# Recognition of a Golgi complex subunit by a helical minibinder

The target was the conserved oligomeric Golgi complex subunit 4 C-terminal domain-containing protein from Agaricomycetes.

Target sequence: MSHLEQLIRELVDNPLIITYFIEQDQPLVKTHLSSLSSLTSRIKSALRSGIEQLFNQLLRPKLRTFIPDIYKDISYVLDEDGYAAADLQDLTRKRFIKAWDALIDGYKDTFSEANYRLFIGLVLDVLLRPWEKYVMGLKYTELGAVRFDRDLRAIIAYLSSQTTFGDIREKFLRLQQISTLLNLDADEDIDEFYNGSGISWKIGRHEAKAIAALKI

Starting design, 91 residues: SDDEEFEKQKAKQKLVSAKEKIKIALKQLEELIEDDDFDDEEYIKFIKKLYNKAYEKIEELYENYPELFSEEILEEIEEVKYRFNKALEKQ

Computed backbone of the complex, before any changes:
């Protein structure tokens, strides 16, 4: 009688029996982990979708005039006096900072860094195409092209100070290359930069001709 | 003659432009060094090329229009050159 009870207790305390239950349950545990991973993925997707929907309803309409307002009454057809006046006023940078801060004021403290980064990306994705179209509709003197480059760099520097990111530089590659091409003197300089730099050119040779034609 | 005065005025505008371009290149290089991420050797090479093109224009203007170069302008250009070379040594 007692030998049977002792044998049963030895089997129950056996680490192999515990391991056996773990192995027998391994397919079920794997299924539950997959379900939890799927739920986590669905929650992340829903959160992203909610941020995008909030963005589309509340912010996208405000972005329609964002770029034209920054450049309102600003000309890049500048002589020396105009360049000096533009440098003193620094209007494009100041307007951008004011408009940007007003746009994000209510959201900056609410978002995690990851959600804020997503938000910045959504805003820039809406702004950058109209921005390119706007600047391609302008005319530039020699000093105007230099001022445009300085204005653009000041805006990028401000945005980089507002977030931790290399993402900002990548998103502005096309605008920066437009500015670089505006500031080259001849078609030979353009060819030298395309062939010799090794950087990733987002602006094609056909577009470069259109950009060069904006200089007067 | 009027044609010579027109070309001199164009050269003056090009000098202002070229001076600003070397300053822009310097600022780009200094910011890149401060970022502690110097793995972008191709971008540094690109900045150097922009600087060199602008500096070559300045040298051309000095050869053809030395009267446009005040002592203050020459000191400004030398300061940028010094800082640019210093920044390159730090890479």
């Amino acid at each position: 009688m007692s030998h049977l009870e002792q044998l049963i207790r030895e089997l129950v305390d056996n680490p192999l029996i515990i391991t056996y239950f773990i192995e027998q349950d391994q397919p079920l545990v794997k299924t539950h982990l997959s379900s939890l991973s799927s739920l986590t993925s669905r929650i992340k997707s829903a959160l992203r979708s909610g941020i995008e929907q909030l963005f589309n309803q509340l912010l996208r309409p405000k972005l329609r005039t964002f770029i034209p307002d920054i450049y309102k009454d600003i000309s890049y057809v500048l002589d020396e006096d105009g360049y000096a006046a533009a440098d003193l006023q620094d209007l494009t940078r100041k307007r951008f900072i004011k408009a940007w801060d007003a746009l994000i004021d209510g959201y900056k403290d609410t978002f995690s860094e990851a959600n804020y980064r997503l938000f910045i990306g959504l805003v820039l994705d809406v702004l950058l195409r109209p921005w390119e179209k706007y600047v391609m509709g302008l005319k530039y003197t020699e000093l105007g092209a230099v001022r445009f480059d300085r204005d653009l760099r000041a805006i990028i520097a401000y945005l980089s100070s507002q977030t931790t990111f290399g993402d900002i530089r990548e998103k502005f590659l096309r605008l920066q290359q437009i500015s670089t091409l505006l500031n080259l003197d001849a078609d030979e300089d353009i060819d030298e930069f395309y062939n010799g730099s090794g950087i990733s050119w987002k602006i094609g040779r056909h577009e470069a001709k259109a950009i060069a034609a904006l200089k007067i | 003659s009027d044609d010579e005065e027109f070309e001199k005025q164009k050269a003056k505008q090009k000098l202002v432009s070229a001076k600003e371009k070397i300053k822009i290149a310097l600022k780009q290089l200094e910011e890149l060094i401060e970022d502690d991420d110097f793995d972008d050797e191709e971008y540094i090479k690109f900045i150097k090329k922009l600087y060199n093109k602008a500096y070559e224009k300045i040298e051309e203007l000095y050869e053809n229009y030395p009267e446009l170069f005040s002592e203050e302008i020459l000191e400004e250009i030398e300061e940028v050159k010094y800082r640019f070379n210093k920044a390159l040594e730090k890479q």

All structures and effects on binding described here were computed rather than measured.

The starting design, which served as the first template, met the target with two helices. On helix 1, E20 hydrogen-bonded to target Y83 and formed a salt bridge with target R150, while K21 paired with target E142. V16 rested on target L143, and I24 on target R150 and R153. On helix 2, F46, K49, L50 and K53 gathered around target F193, with both lysines also engaging target E192.

(1) I24V was predicted to impair binding. The isoleucine on helix 1 had lain against target R150 and R153, whereas valine reached only R153. Arginine offers a hydrocarbon stem as well as a charge, and the shorter side chain probably covered less of that surface. A new salt bridge from binder K14 to target E142 did not compensate.

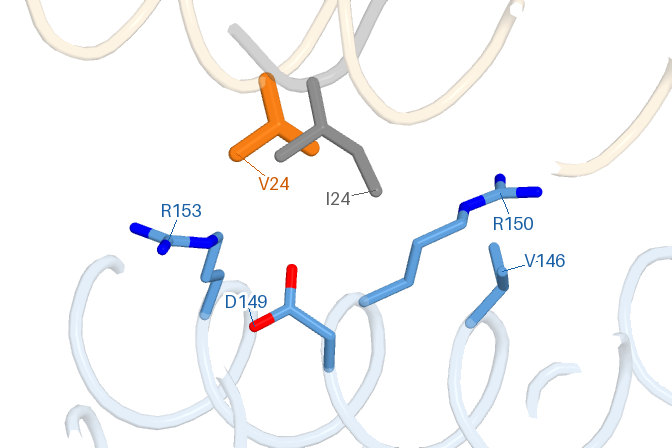
I24V beside target R150 and R153, with the old side chain gray, the new one orange and target residues blue. Each close-up shows one of several predicted models, with close polar atoms joined by dashes; the text follows the consensus of the predictions, so the two can differ.

(2) E42K+K49Q+L50E, on helix 2, was predicted to be deleterious. Residue 49 left target E192 and F193 for a hydrogen bond to the backbone of target G196. E50 only grazed target F193, and K42 had little contact with target G198. Poorer cover of the aromatic ring was a plausible cause, although no mutation could be singled out.

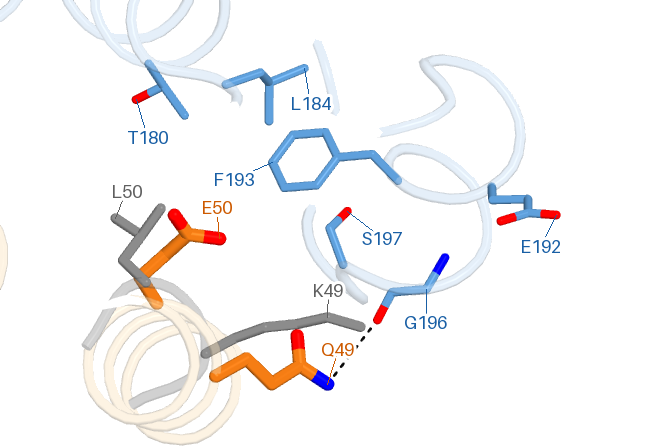
K49Q+L50E with target E192, F193 and G196.

(3) E20D was predicted to improve binding and became the template. Aspartate, one methylene shorter, kept the hydrogen bond to target Y83 and the salt bridge with target R150. It gave up packing against target V146, and binder Q13 lost contact with target E80. The shorter acid may have fitted its polar partners more comfortably, but the contacts alone did not explain the gain.

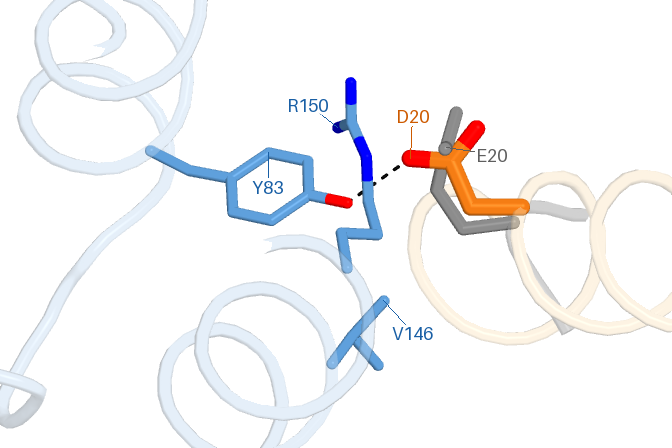
E20D with target Y83, V146 and R150.

(4) D20L was predicted to impair binding severely. Leucine could form neither polar link to target Y83 and R150, and it lay against target E80 and L143 as the binder shifted. Binder Q9 and K12 lost their hold on target E80. The position appeared to need a carboxylate, which a hydrocarbon of similar shape could not replace.

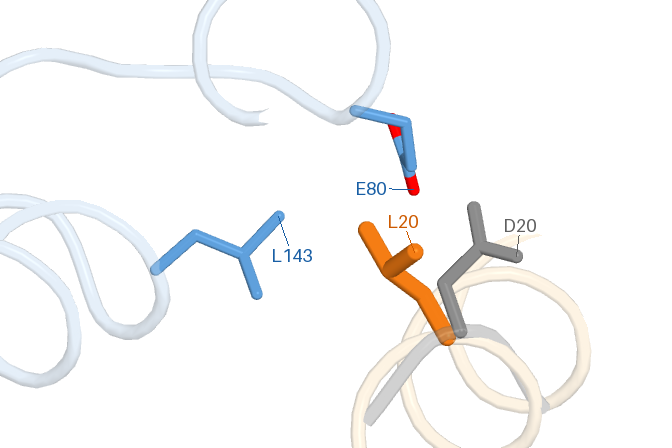
D20L near target E80 and L143, with the old binder laid onto the new pose.

(5) For D20S+K49L+L50F, the prediction was strongly deleterious. Serine lost the links to target Y83 and R150, and L49 kept target F193 but lost the hydrogen bond to the backbone of target E192. The binder shifted, with F50 meeting target D149 and N183 instead of F193. Removal of the carboxylate echoed variant 4, though the other mutations may have contributed.

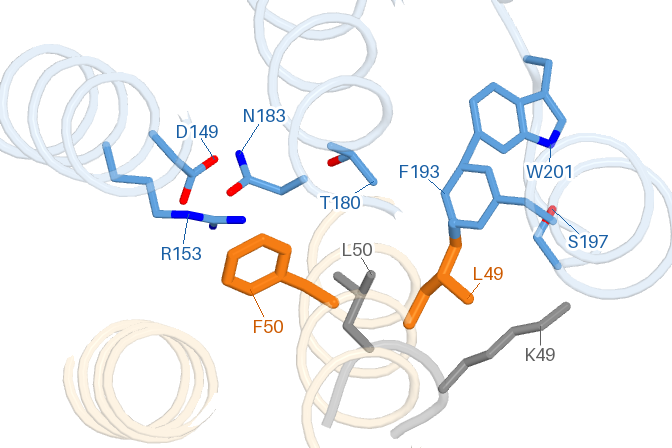
K49L+L50F with target D149, N183 and F193.

(6) E42Q was predicted to be neutral and was not retained. Acid and amide alike only brushed the target loop from S197 to I199, suggesting that the charge at this helix 2 position mattered little.

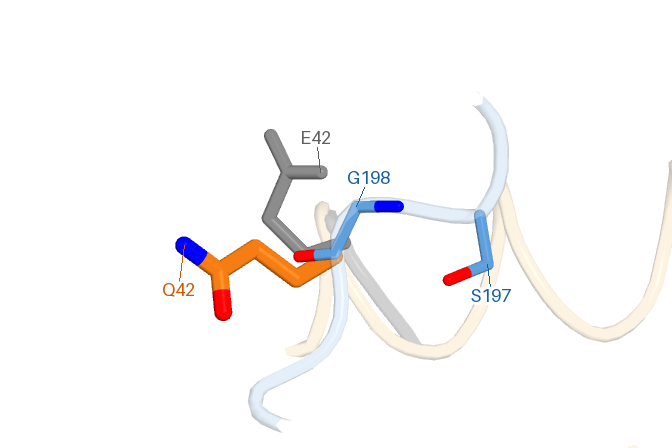
E42Q beside target S197 and G198.

(7) K21N was predicted to impair binding greatly. The lysine on helix 1 had paired with target E142, lain along target V146 and N183, and hydrogen-bonded to the backbone of the latter. The variant could not be placed reliably on the target, so its contacts were unknown. Asparagine presumably lacked the reach and charge for these roles.

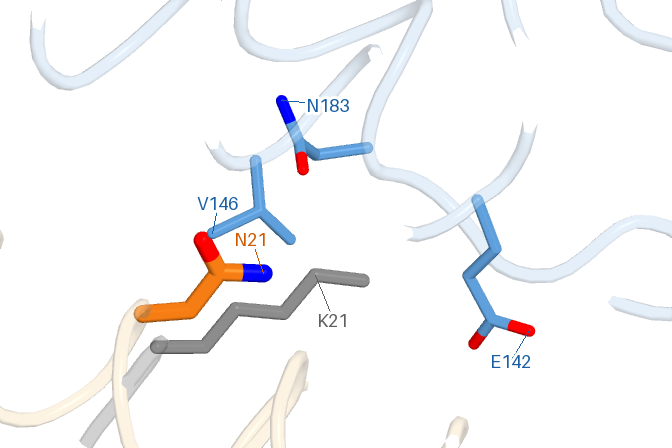
K21N with target E142, V146 and N183.

(8) E42Y left predicted binding about the same, and the template was kept. Tyrosine settled against target G198, which glutamate had only skimmed, but the closer contact with this loop brought no evident advantage.

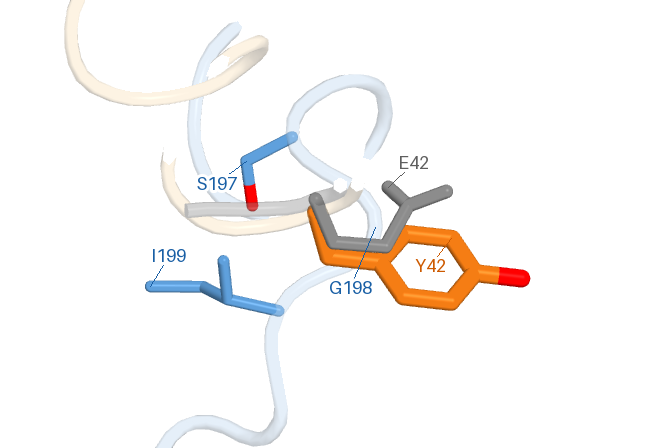
E42Y beside target S197, G198 and I199.

(9) K45R was predicted to be neutral and was not carried forward. The exchange preserved a positive charge on helix 2, and neither side chain made lasting contact with the target.

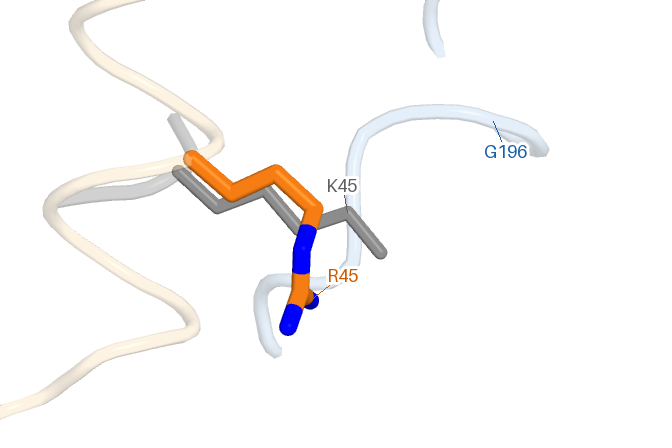
K45R with target G196.

(10) Q9H+I24M+K53N was predicted to be highly deleterious. On helix 1, H9 lost the hydrogen bond to target E80, and M24 left target R150 and R153 for a glancing contact with D149. On helix 2, N53 hydrogen-bonded to target E188, replacing the lysine's salt bridges with target D189 and E192 and its packing against F193. The cost could not be divided among these sites.

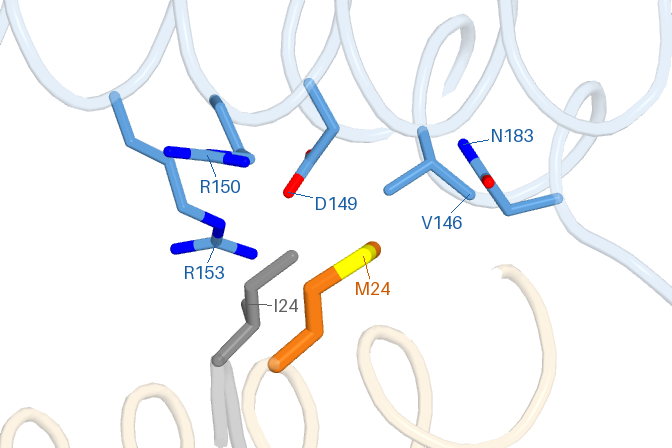
I24M with target D149, R150 and R153.

(11) Q13E+S17A+L32E, all on helix 1, was predicted to be beneficial, and these mutations joined E20D in the template. L32 had lacked a steady partner, whereas E32 formed a salt bridge with target R169. Residue 13 still rested on target L143, and A17 stayed against target E142 without the serine's hydrogen bond. The added ion pair was a plausible source of the gain, but it was not tested alone.

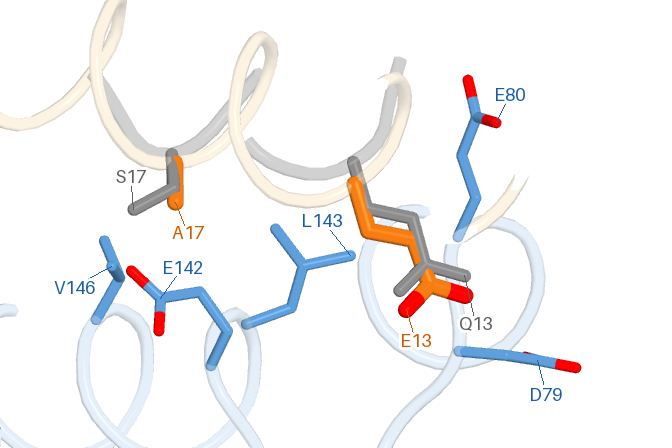
Q13E+S17A with target E80, E142 and L143.

(12) L50K was predicted to impair binding sharply. Leucine had packed against target F193, while lysine lay close to the like charge of target R153. Binder F46 also traded target W201 for T180. In this setting, lost hydrophobic contact and charge repulsion probably acted together.

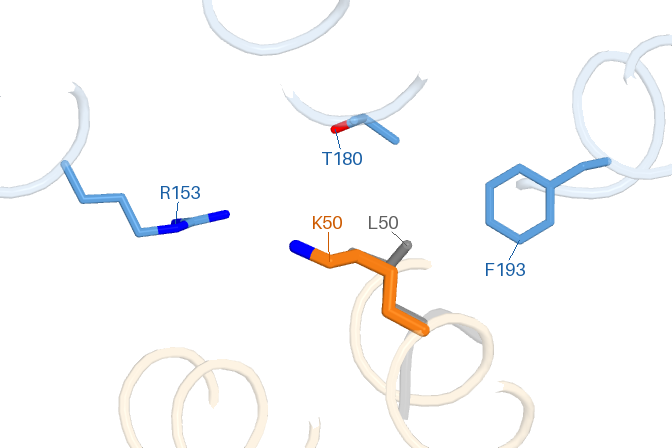
L50K with target R153, T180 and F193.

(13) K10Q+V16L+L50K was predicted to be strongly deleterious, and no dependable bound arrangement emerged. In the template, K10 had no steady partner, V16 fitted against target Y83 and L143, and L50 met target F193. L50K had been costly alone, so any added harm from the larger residue at position 16 remained uncertain.

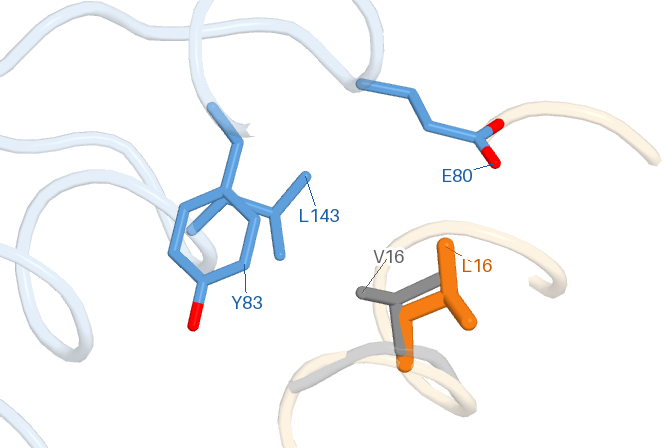
V16L near target E80, Y83 and L143, with the variant laid onto the template's pose.

(14) With K12R+K27E+E42I, predicted binding was greatly impaired. R12 lost the lysine's salt bridge with target E80, I42 left target G198 and only grazed L173, and residue 27 remained without a steady partner. Binder K49 also lost its hydrogen bond to target E192, and L50 its contact with target F193, suggesting a disturbance beyond the mutated sites.

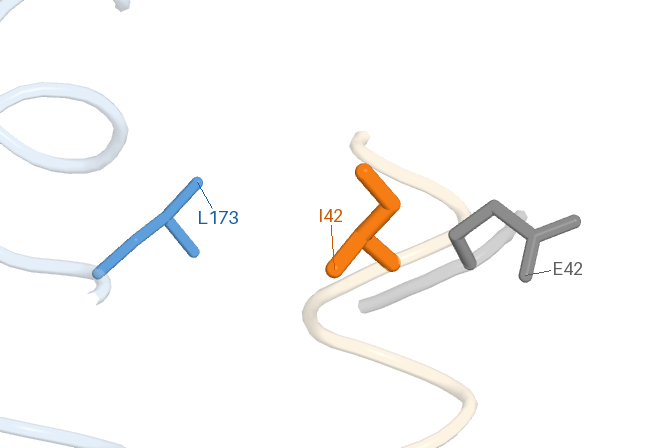
E42I near target L173, with the old binder laid onto the new pose.

(15) E30Q+K49L+L50K was predicted to be neutral and was not adopted. L49 gave up a hydrogen bond but lay against target E192, F193 and S197, and K50 this time packed against target F193. Residue 30 stayed out of contact, and binder Q28 lost its hydrogen bond to target R153. The contrast with variant 12 suggested that the neighbouring leucine helped accommodate K50, although K49L was not separated from E30Q.

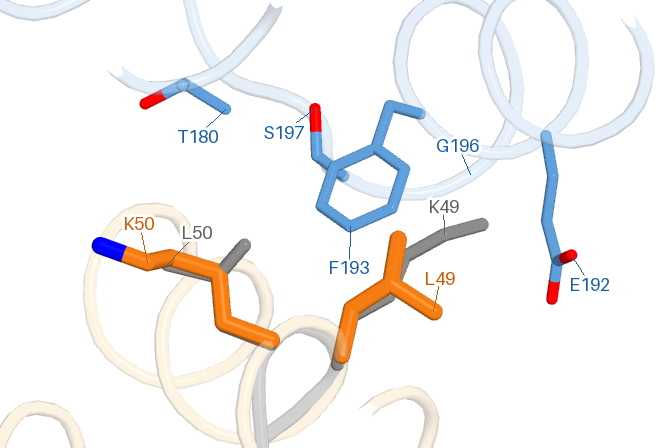
K49L+L50K with target E192, F193 and S197.

(16) Q28D had a neutral predicted effect, leaving the template unchanged. On helix 1, a salt bridge with target R153 replaced glutamine's hydrogen bond and packing with the same arginine. The ion pair apparently repaid only what was given up.

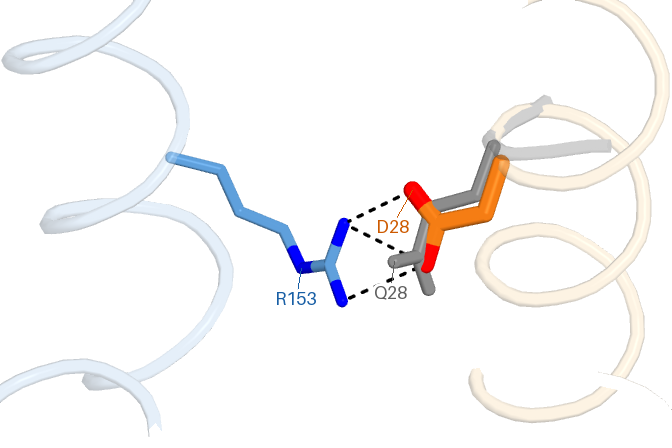
Q28D beside target R153.

(17) V16L+A18N+E42I was predicted to impair binding severely, and the complex was too uncertain to assign contacts. V16 had rested on target Y83 and L143, and E42 on target G198, while A18 had no steady partner. V16L and E42I had each appeared in another strongly deleterious variant, but neither was examined alone.

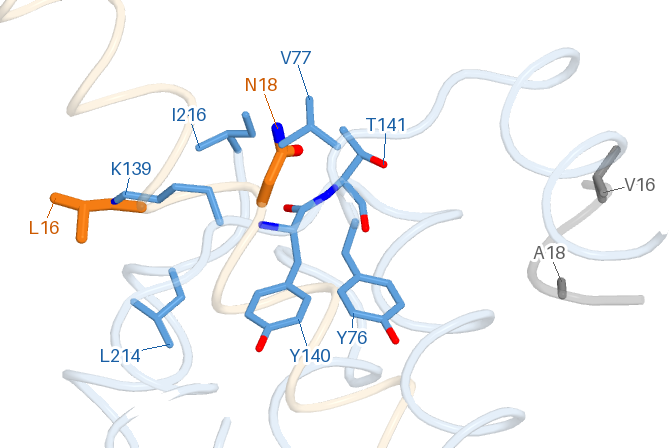
V16L+A18N near target Y76, V77 and Y140, with the variant laid onto the template's pose.

(18) E13V+A17W+E42Q was predicted to be highly deleterious and gave no reliable placement. E13 had contacted target L143, and the small A17 had sat against target E142. Since E42Q had been neutral in an earlier template, suspicion fell on the helix 1 mutations, perhaps through crowding by tryptophan.

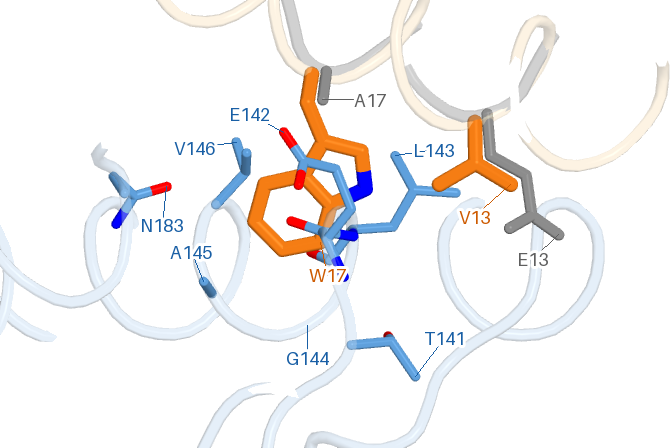
E13V+A17W near target E142, L143 and V146, with the variant laid onto the template's pose.

The best design was variant 11, which carried Q13E+S17A+E20D+L32E relative to the start and had a confidently predicted interface.

Final sequence: SDDEEFEKQKAKEKLVAAKDKIKIALKQLEEEIEDDDFDDEEYIKFIKKLYNKAYEKIEELYENYPELFSEEILEEIEEVKYRFNKALEKQ

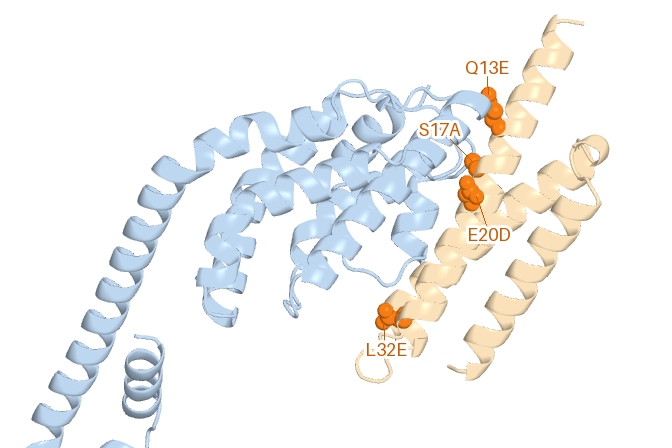
The final complex, with the target pale blue, the binder pale orange and side chains that differ from the start as orange spheres.

On binder helix 1, the predictions favored matched charges of suitable length: a short acid at position 20 for target Y83 and R150, and lysine at 21 for target E142 and N183. Isoleucine at 24 covered target R150 and R153. With support only from combined mutations, they also favored compact residues at 16 and 17, lysine at 12 facing target E80, and glutamate at 32 facing target R169.

On binder helix 2, the favored arrangement surrounded target F193 with F46, L50 and the hydrocarbon stems of K49 and K53, both of which also engaged target E192. Binder positions 42 and 45, like 28 on helix 1, tolerated the single mutations tried without gain. The predictions argued against removing the carboxylate at 20, shortening 21 or 24, adding bulk at 16 or 17, or introducing a charge at 50 at the expense of packing against target F193.